The target was an HTH marR-type domain-containing protein.

Target sequence: MNDTIDINENEWRLLQAVESGEASSQRKLAGHLDISLGMVNLCLRRLIKKGYIKTHGLNKRKVKYLLTPKGFTEKMKKTYHYTQKTISELSRIKSNIQNEICAQYLAGQRDFVIAGSGELADLTEIAIKNLKYGDILYKRKEEGSADVLIVAGEKFPLLDIVSKS

Starting binder: DDDDDDDDDDDDDDKEREKILKEPEKYMKKIVKLLRKNLGDDVLNESLLRSILGRFIDLAPSNPDLKKEFLKIMEGILKAIKKKKQ

Computed backbone of the complex, before any changes:
Amino acid sequence: MNDTIDINENEWRLLQAVESGEASSQRKLAGHLDISLGMVNLCLRRLIKKGYIKTHGLNKRKVKYLLTPKGFTEKMKKTYHYTQKTISELSRIKSNIQNEICAQYLAGQRDFVIAGSGELADLTEIAIKNLKYGDILYKRKEEGSADVLIVAGEKFPLLDIVSKS
Amino acid sequence: DDDDDDDDDDDDDDKEREKILKEPEKYMKKIVKLLRKNLGDDVLNESLLRSILGRFIDLAPSNPDLKKEFLKIMEGILKAIKKKKQ
């Protein structure tokens, strides 16, 4: 285990299918997940051995796969790690935005326009506020779905800022 | 007879439900702390919080009833943050 949890992508998808009640047979799971029956069998055996899934006999010929509390916890851990990755990307993008704003500020720019909506526009506003330059003036301008930073008379899309590492 | 087994099963189900509901709240609070650390307390945006916490909820539960409970937990967290900011 490292900075990621104990289950891989197929195992995670299988946990989702088990929780939703689509665990009536391995063949149905394979069709639903669009993976081989052998892969479903392997993933189920791994998850049962780890204690994330348990079997419950419905009758002599049918078995139901149930998510254990331990399995749900592992699913939550993996979901949290995906979210952590998103936050790390947002932090990196915020730093790149701040570097660009700082460069424009040192060049004399004081008026900024955030064009667009969504997460990148929100992040850009946060980035400007966190710099705490008291003489910066900014406003939001919702023009479609794309986030674009406009500096008085100049336009550079956030895509260029995002592509900078 | 059956009541003893049913009572034990009911207690285990209640404990499992409490465990499940505590896990998403724990992770949602960790997400908020991480966002505060990286983005700052003064300018933390409710829209961004809803987007990130919503993604977490959408990826985790498949059951509609459970998803509703997770959304209630999220709203409670957002209300608490809004009170501190206001």

Every structure and binding effect here came from computation rather than measurement.

The first variant changed binder isoleucine 52 to valine and alanine 60 to phenylalanine. Ile52 had touched target Leu90, while Ala60 had met target Met76 and made a backbone hydrogen bond to Lys75. Computed binding held level, so the starting design remained the incumbent. Phe60 added target Phe72 and Thr79, whereas the shorter Val52 only grazed Leu90. A gain may have offset a loss.

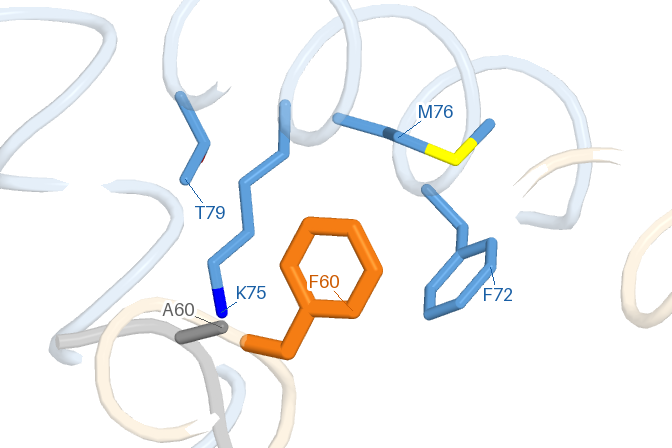
Alanine 60 to phenylalanine, old side chain gray and new orange, with target Phe72, Lys75, Met76 and Thr79 in blue. Dashes in these pictures mark polar contacts in a single prediction; the text counts only contacts that most of the models share.

Next came asparagine 38 to phenylalanine, valine 43 to phenylalanine and asparagine 45 to arginine. Asn38 had brushed target Ile87, Ser91 and Lys94, and the other two had grazed target Ile126. This variant scored far below the incumbent. Phe38 settled against Ile87 and Ser91, but Phe43 and Arg45 found no lasting partner, and binder Leu39 lost target Lys94, Leu123 and Asn130. The added bulk may have dislodged that end of the interface.

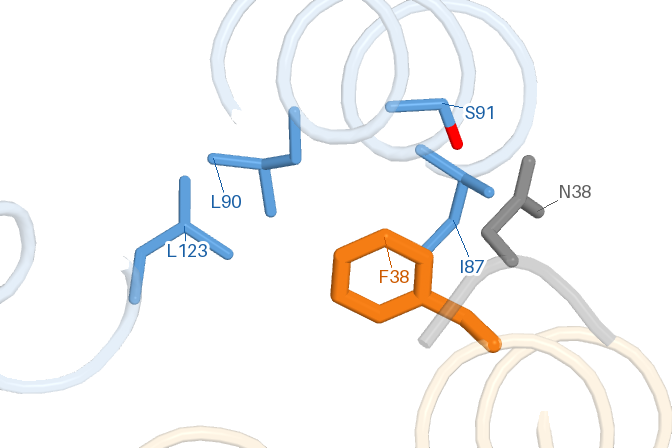
Asparagine 38 to phenylalanine, with target Ile87, Leu90, Ser91 and Leu123.

Another variant combined leucine 35 to phenylalanine, phenylalanine 56 to tyrosine and alanine 60 to glutamate. On the target, Leu35 had touched Ile87; Phe56 had met Met76, Thr79 and Tyr80; and Ala60 had contacted Lys75 and Met76. Computed binding went down sharply. The binder could not be placed reliably, so no contacts explained the drop. Crowding or burying polar groups were possible causes.

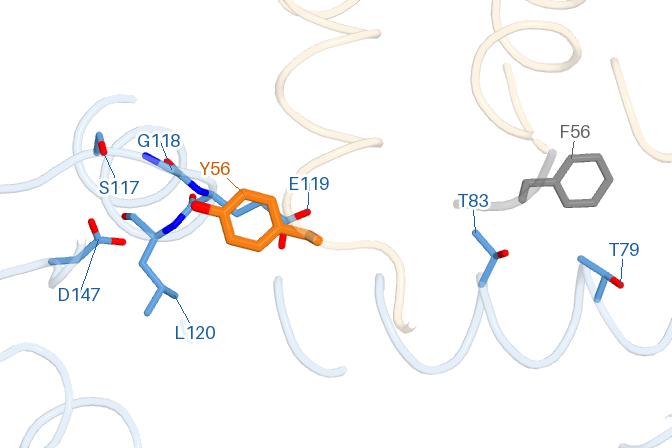
Phenylalanine 56 to tyrosine, overlaid on the earlier design's pose, with target residues including Thr79, Thr83 and Glu119.

Glycine 40 to alanine was paired with phenylalanine 56 to isoleucine. Gly40, in a loop, had skimmed target Asn130, and Phe56, in the third helix, had lain against target Met76, Thr79 and Tyr80. The result was a poorer predicted binder. Ile56 kept only Thr79, Ala40 had no stable contact, and the binder shifted. Losing the broad aromatic ring plausibly mattered, though a less flexible loop could have contributed.

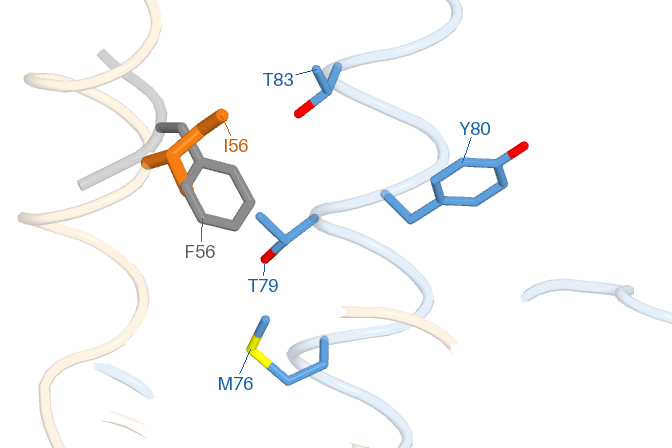
Phenylalanine 56 to isoleucine, with target Met76, Thr79, Tyr80 and Thr83.

Then came asparagine 38 to tyrosine and serine 51 to asparagine. Asn38 had lightly touched target Ile87, Ser91 and Lys94; Ser51 had nestled against target Glu119 and hydrogen-bonded to it. The pair scored far below the incumbent. Tyr38 met Ile87 and Asn51 kept just the hydrogen bond, while the binder's backbone bonds to target Asn130 and Gln16 vanished. Both aromatics at binder position 38 had now accompanied large losses, suggesting limited room, although neither was tested alone.

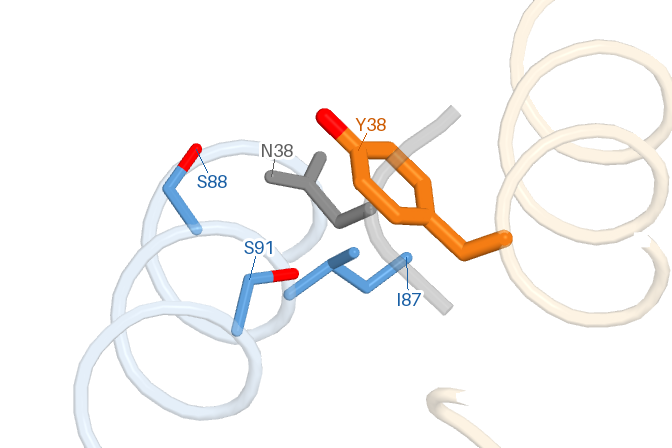
Asparagine 38 to tyrosine, the old binder overlaid on the new pose, with target Ile87, Ser88 and Ser91.

The next edits were aspartate 12 to phenylalanine, aspartate 42 to glutamate and glutamate 46 to serine. None of the old residues had held a consistent target contact. Computed binding went up, and this variant became the incumbent. Phe12 lay against target Thr68, Pro69 and Phe72, Glu42 formed a salt bridge with target Lys129, and Ser46 touched target Ile126. The ring probably covered exposed nonpolar surface, and glutamate's extra carbon probably brought its charge within reach, but the credit could not be divided.

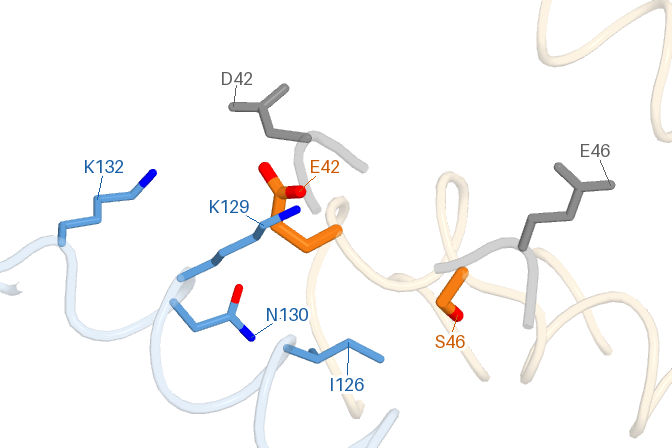
Aspartate 42 to glutamate and glutamate 46 to serine, with target Ile126, Lys129, Asn130 and Lys132.

On that background came leucine 59 to glutamine and proline 61 to threonine. In the incumbent, Leu59 had contacted target Lys75, Met76 and Thr79, and Pro61 had touched target Glu19. This was a better predicted binder, and both edits were carried forward. Gln59 met target Trp12 and made a backbone hydrogen bond to Gln16. Thr61 hydrogen-bonded to Glu19 and touched target Phe72, while binder Ser62 engaged target Ser20. Unlike proline, threonine can donate hydrogen bonds, which may have suited this polar patch.

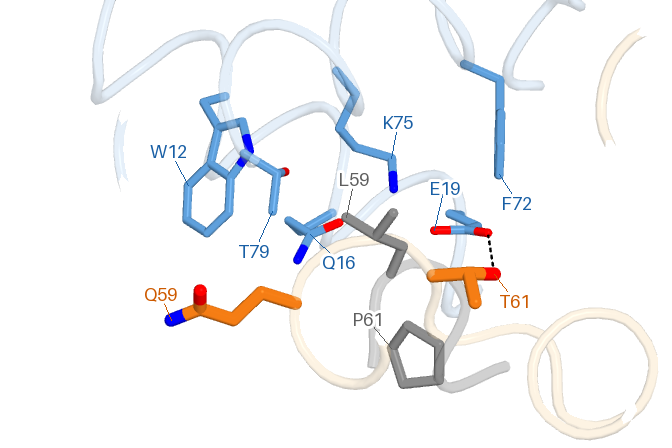
Leucine 59 to glutamine and proline 61 to threonine, the old binder overlaid on the new pose, with target residues including Trp12, Gln16, Glu19 and Phe72.

Tyrosine 27 to lysine was tried with alanine 60 to threonine. Tyr27, in the first helix, had spanned target Met76, Lys77 and Tyr80; Ala60 had bonded through its backbone to target Lys75. The variant scored level with the incumbent and was set aside. Lys27 retained only Tyr80, while Thr60 added target Phe72 and Met76, perhaps compensating.

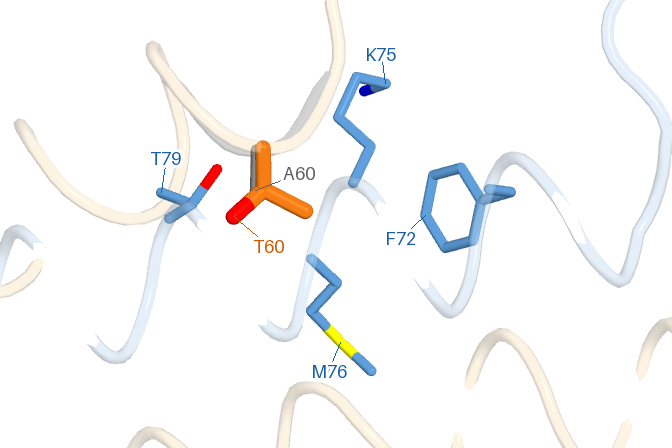
Alanine 60 to threonine, with target Phe72, Lys75, Met76 and Thr79.

The following variant carried aspartate 5 to serine, aspartate 10 to tryptophan and glutamine 59 to histidine. Target Lys64 had held Asp5 by a backbone hydrogen bond and Asp10 by a salt bridge; Gln59 had contacted target Trp12 and Gln16. Computed binding hardly moved, and the incumbent stayed. Both Lys64 links disappeared, and His59 kept only the backbone bond to Gln16. Those links from the binder's acidic tail probably contributed little.

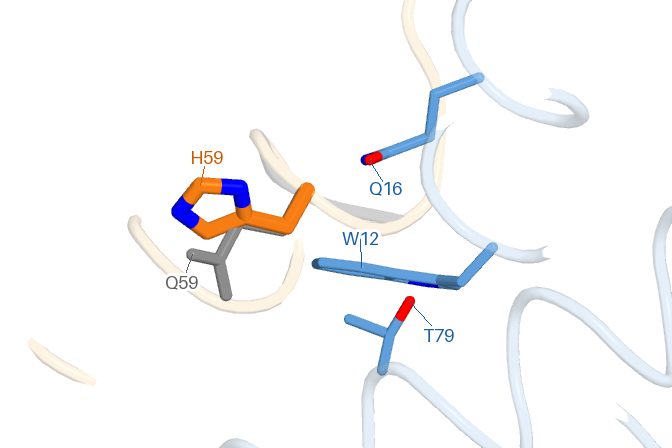
Glutamine 59 to histidine, with target Trp12, Gln16 and Thr79.

Phenylalanine 12 to tryptophan came with glutamine 59 to tyrosine. Binder Phe12 had covered target Thr68, Pro69 and Phe72, and Gln59 had met the target's Trp12 and Gln16. The outcome was a comparable predicted binder, which was not kept. Those contacts all persisted, and the new tryptophan also hydrogen-bonded to the backbone of target Leu67. Phenylalanine apparently already supplied most of what this patch rewarded.

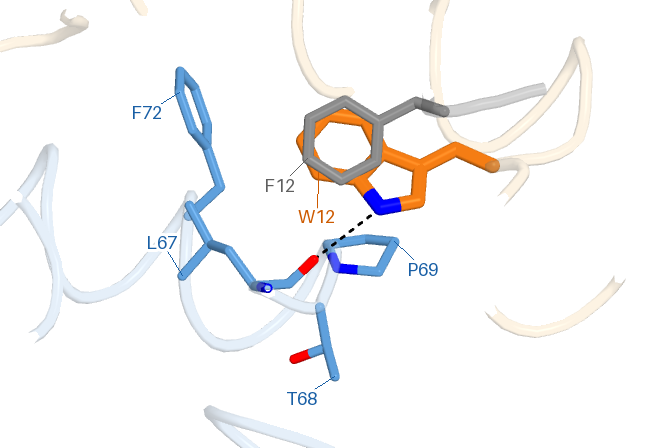
Phenylalanine 12 to tryptophan, with target Leu67, Thr68, Pro69 and Phe72.

Two tail edits followed, aspartate 9 to serine and aspartate 10 to phenylalanine. Asp9 had grazed target His56, and Asp10 had paired with target Lys64. The variant scored alongside the incumbent without replacing it. Ser9 made only glancing contacts, Phe10 reached target Glu19 and Leu67, and binder Ser62 lost a hydrogen bond to Glu19. The tail seemed able to trade partners at little cost.

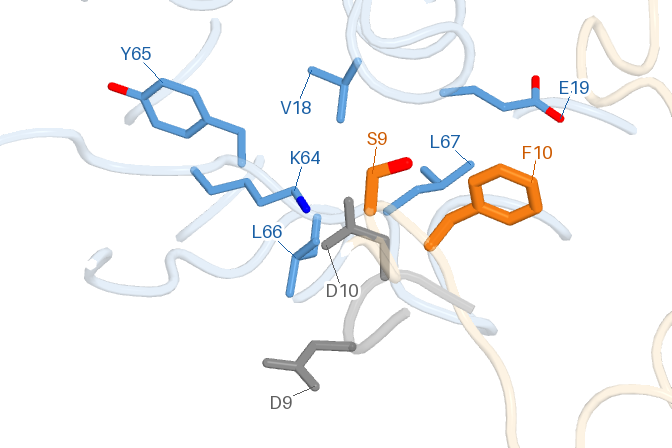
Aspartate 9 to serine and aspartate 10 to phenylalanine, the old binder overlaid on the new pose, with target residues including Glu19, Lys64 and Leu67.

Next, proline 24, serine 46 and serine 62 were each changed to isoleucine. On the target, Pro24 had touched Met76, Ser46 had touched Ile126, and Ser62 had hydrogen-bonded to Glu19 and Ser20. Computed binding was essentially unchanged, as was the incumbent. Ile24 kept Met76, and Ile46 lost its contact. Ile62 retained the backbone bond to Glu19 and leaned on both Glu19 and Ser20, so packing may have replaced the serine hydroxyl's bonds.

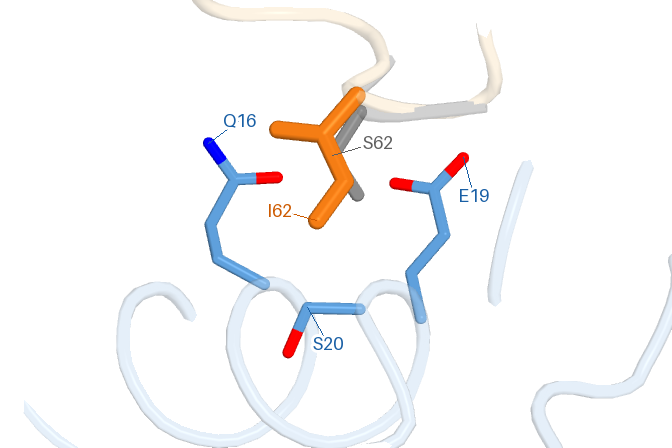
Serine 62 to isoleucine, with target Gln16, Glu19 and Ser20.

Another variant joined glutamate 16 to aspartate, tyrosine 27 to arginine and glutamine 59 to arginine. Their target partners had been Pro69 for Glu16; Met76, Lys77 and Tyr80 for Tyr27; and Trp12 and Gln16 for Gln59. It roughly tied with the incumbent, which stood. All those contacts survived, and Arg59 added target Tyr82. At binder position 27, arginine's long chain and flat tip plausibly stood in for the ring.

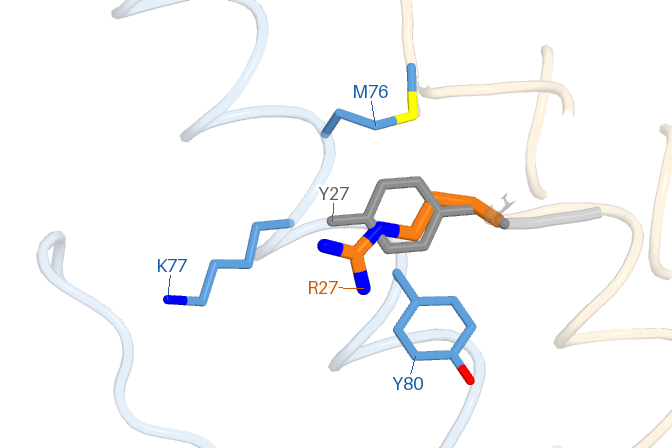
Tyrosine 27 to arginine, with target Met76, Lys77 and Tyr80.

Aspartate 5 to glutamine accompanied serine 46 to threonine. Asp5 had bonded through its backbone to target Lys64, and Ser46 had rested on target Ile126. Computed binding stayed about the same, and neither edit was retained. Gln5 lost its partner, while Thr46 preserved the Ile126 contact, probably because threonine resembles serine.

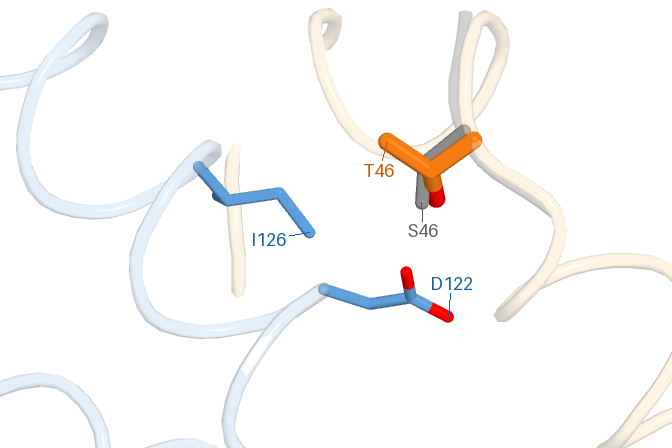
Serine 46 to threonine, with target Asp122 and Ile126.

Aspartate 5 to tryptophan was combined with glutamine 59 to tyrosine. Asp5 had contacted target Lys64, and Gln59 target Trp12 and Gln16. This variant scored on a par with the incumbent and was not adopted. Binder Trp5 found no regular partner, while Tyr59 kept both contacts. The bond to Gln16 used the binder's backbone, which may explain the tolerance for different side chains.

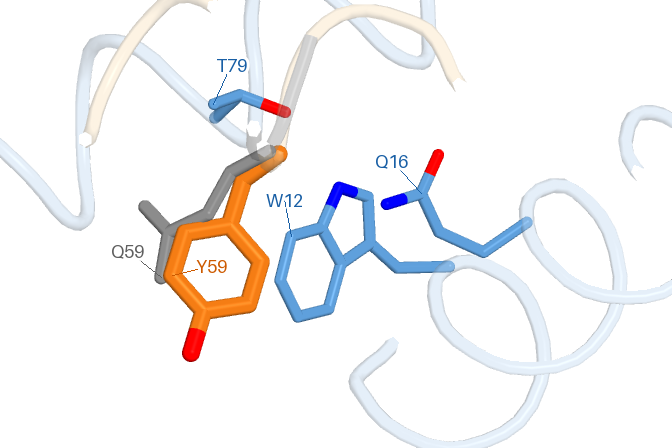
Glutamine 59 to tyrosine, with target Trp12, Gln16 and Thr79.

The best design overall carried Phe12, Glu42, Ser46, Gln59 and Thr61. It was a far better predicted binder than the start, with a confidently modelled interface.

Final binder: DDDDDDDDDDDFDDKEREKILKEPEKYMKKIVKLLRKNLGDEVLNSSLLRSILGRFIDQATSNPDLKKEFLKIMEGILKAIKKKKQ

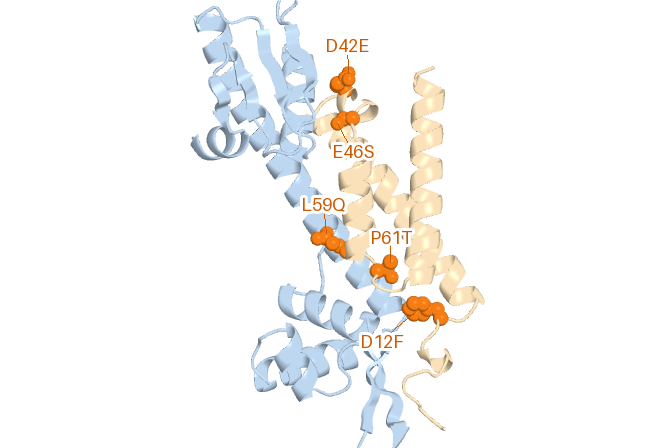
The whole final complex, target pale blue and binder pale orange, with side chains that differ from the start as orange spheres.

Taken together, the predictions favored a largely nonpolar core: binder Tyr27, Ile31, Leu34, Leu35, Leu39, Phe56, Leu66 and Phe70 along the target's helical surface from Phe72 to Lys94. Beside it, binder Ser51 and Arg55 gave target Glu119 polar partners. The gains came from grouped edits around that core: an aromatic at binder position 12 over target Pro69 and Phe72, glutamate at 42 for target Lys129, serine replacing glutamate at 46, and glutamine at 59 with a hydrogen-bond donor at 61 for target Glu19.

Binder positions 5, 9, 10, 27, 46, 59 and 62 accepted other side chains, and extra contacts alone did not ensure higher computed binding. The choices to avoid, each seen only alongside other edits, were chiefly aromatics at binder position 38 and replacements for Phe56, with added bulk at 35 or 43 and a negative charge at 60 also suspect.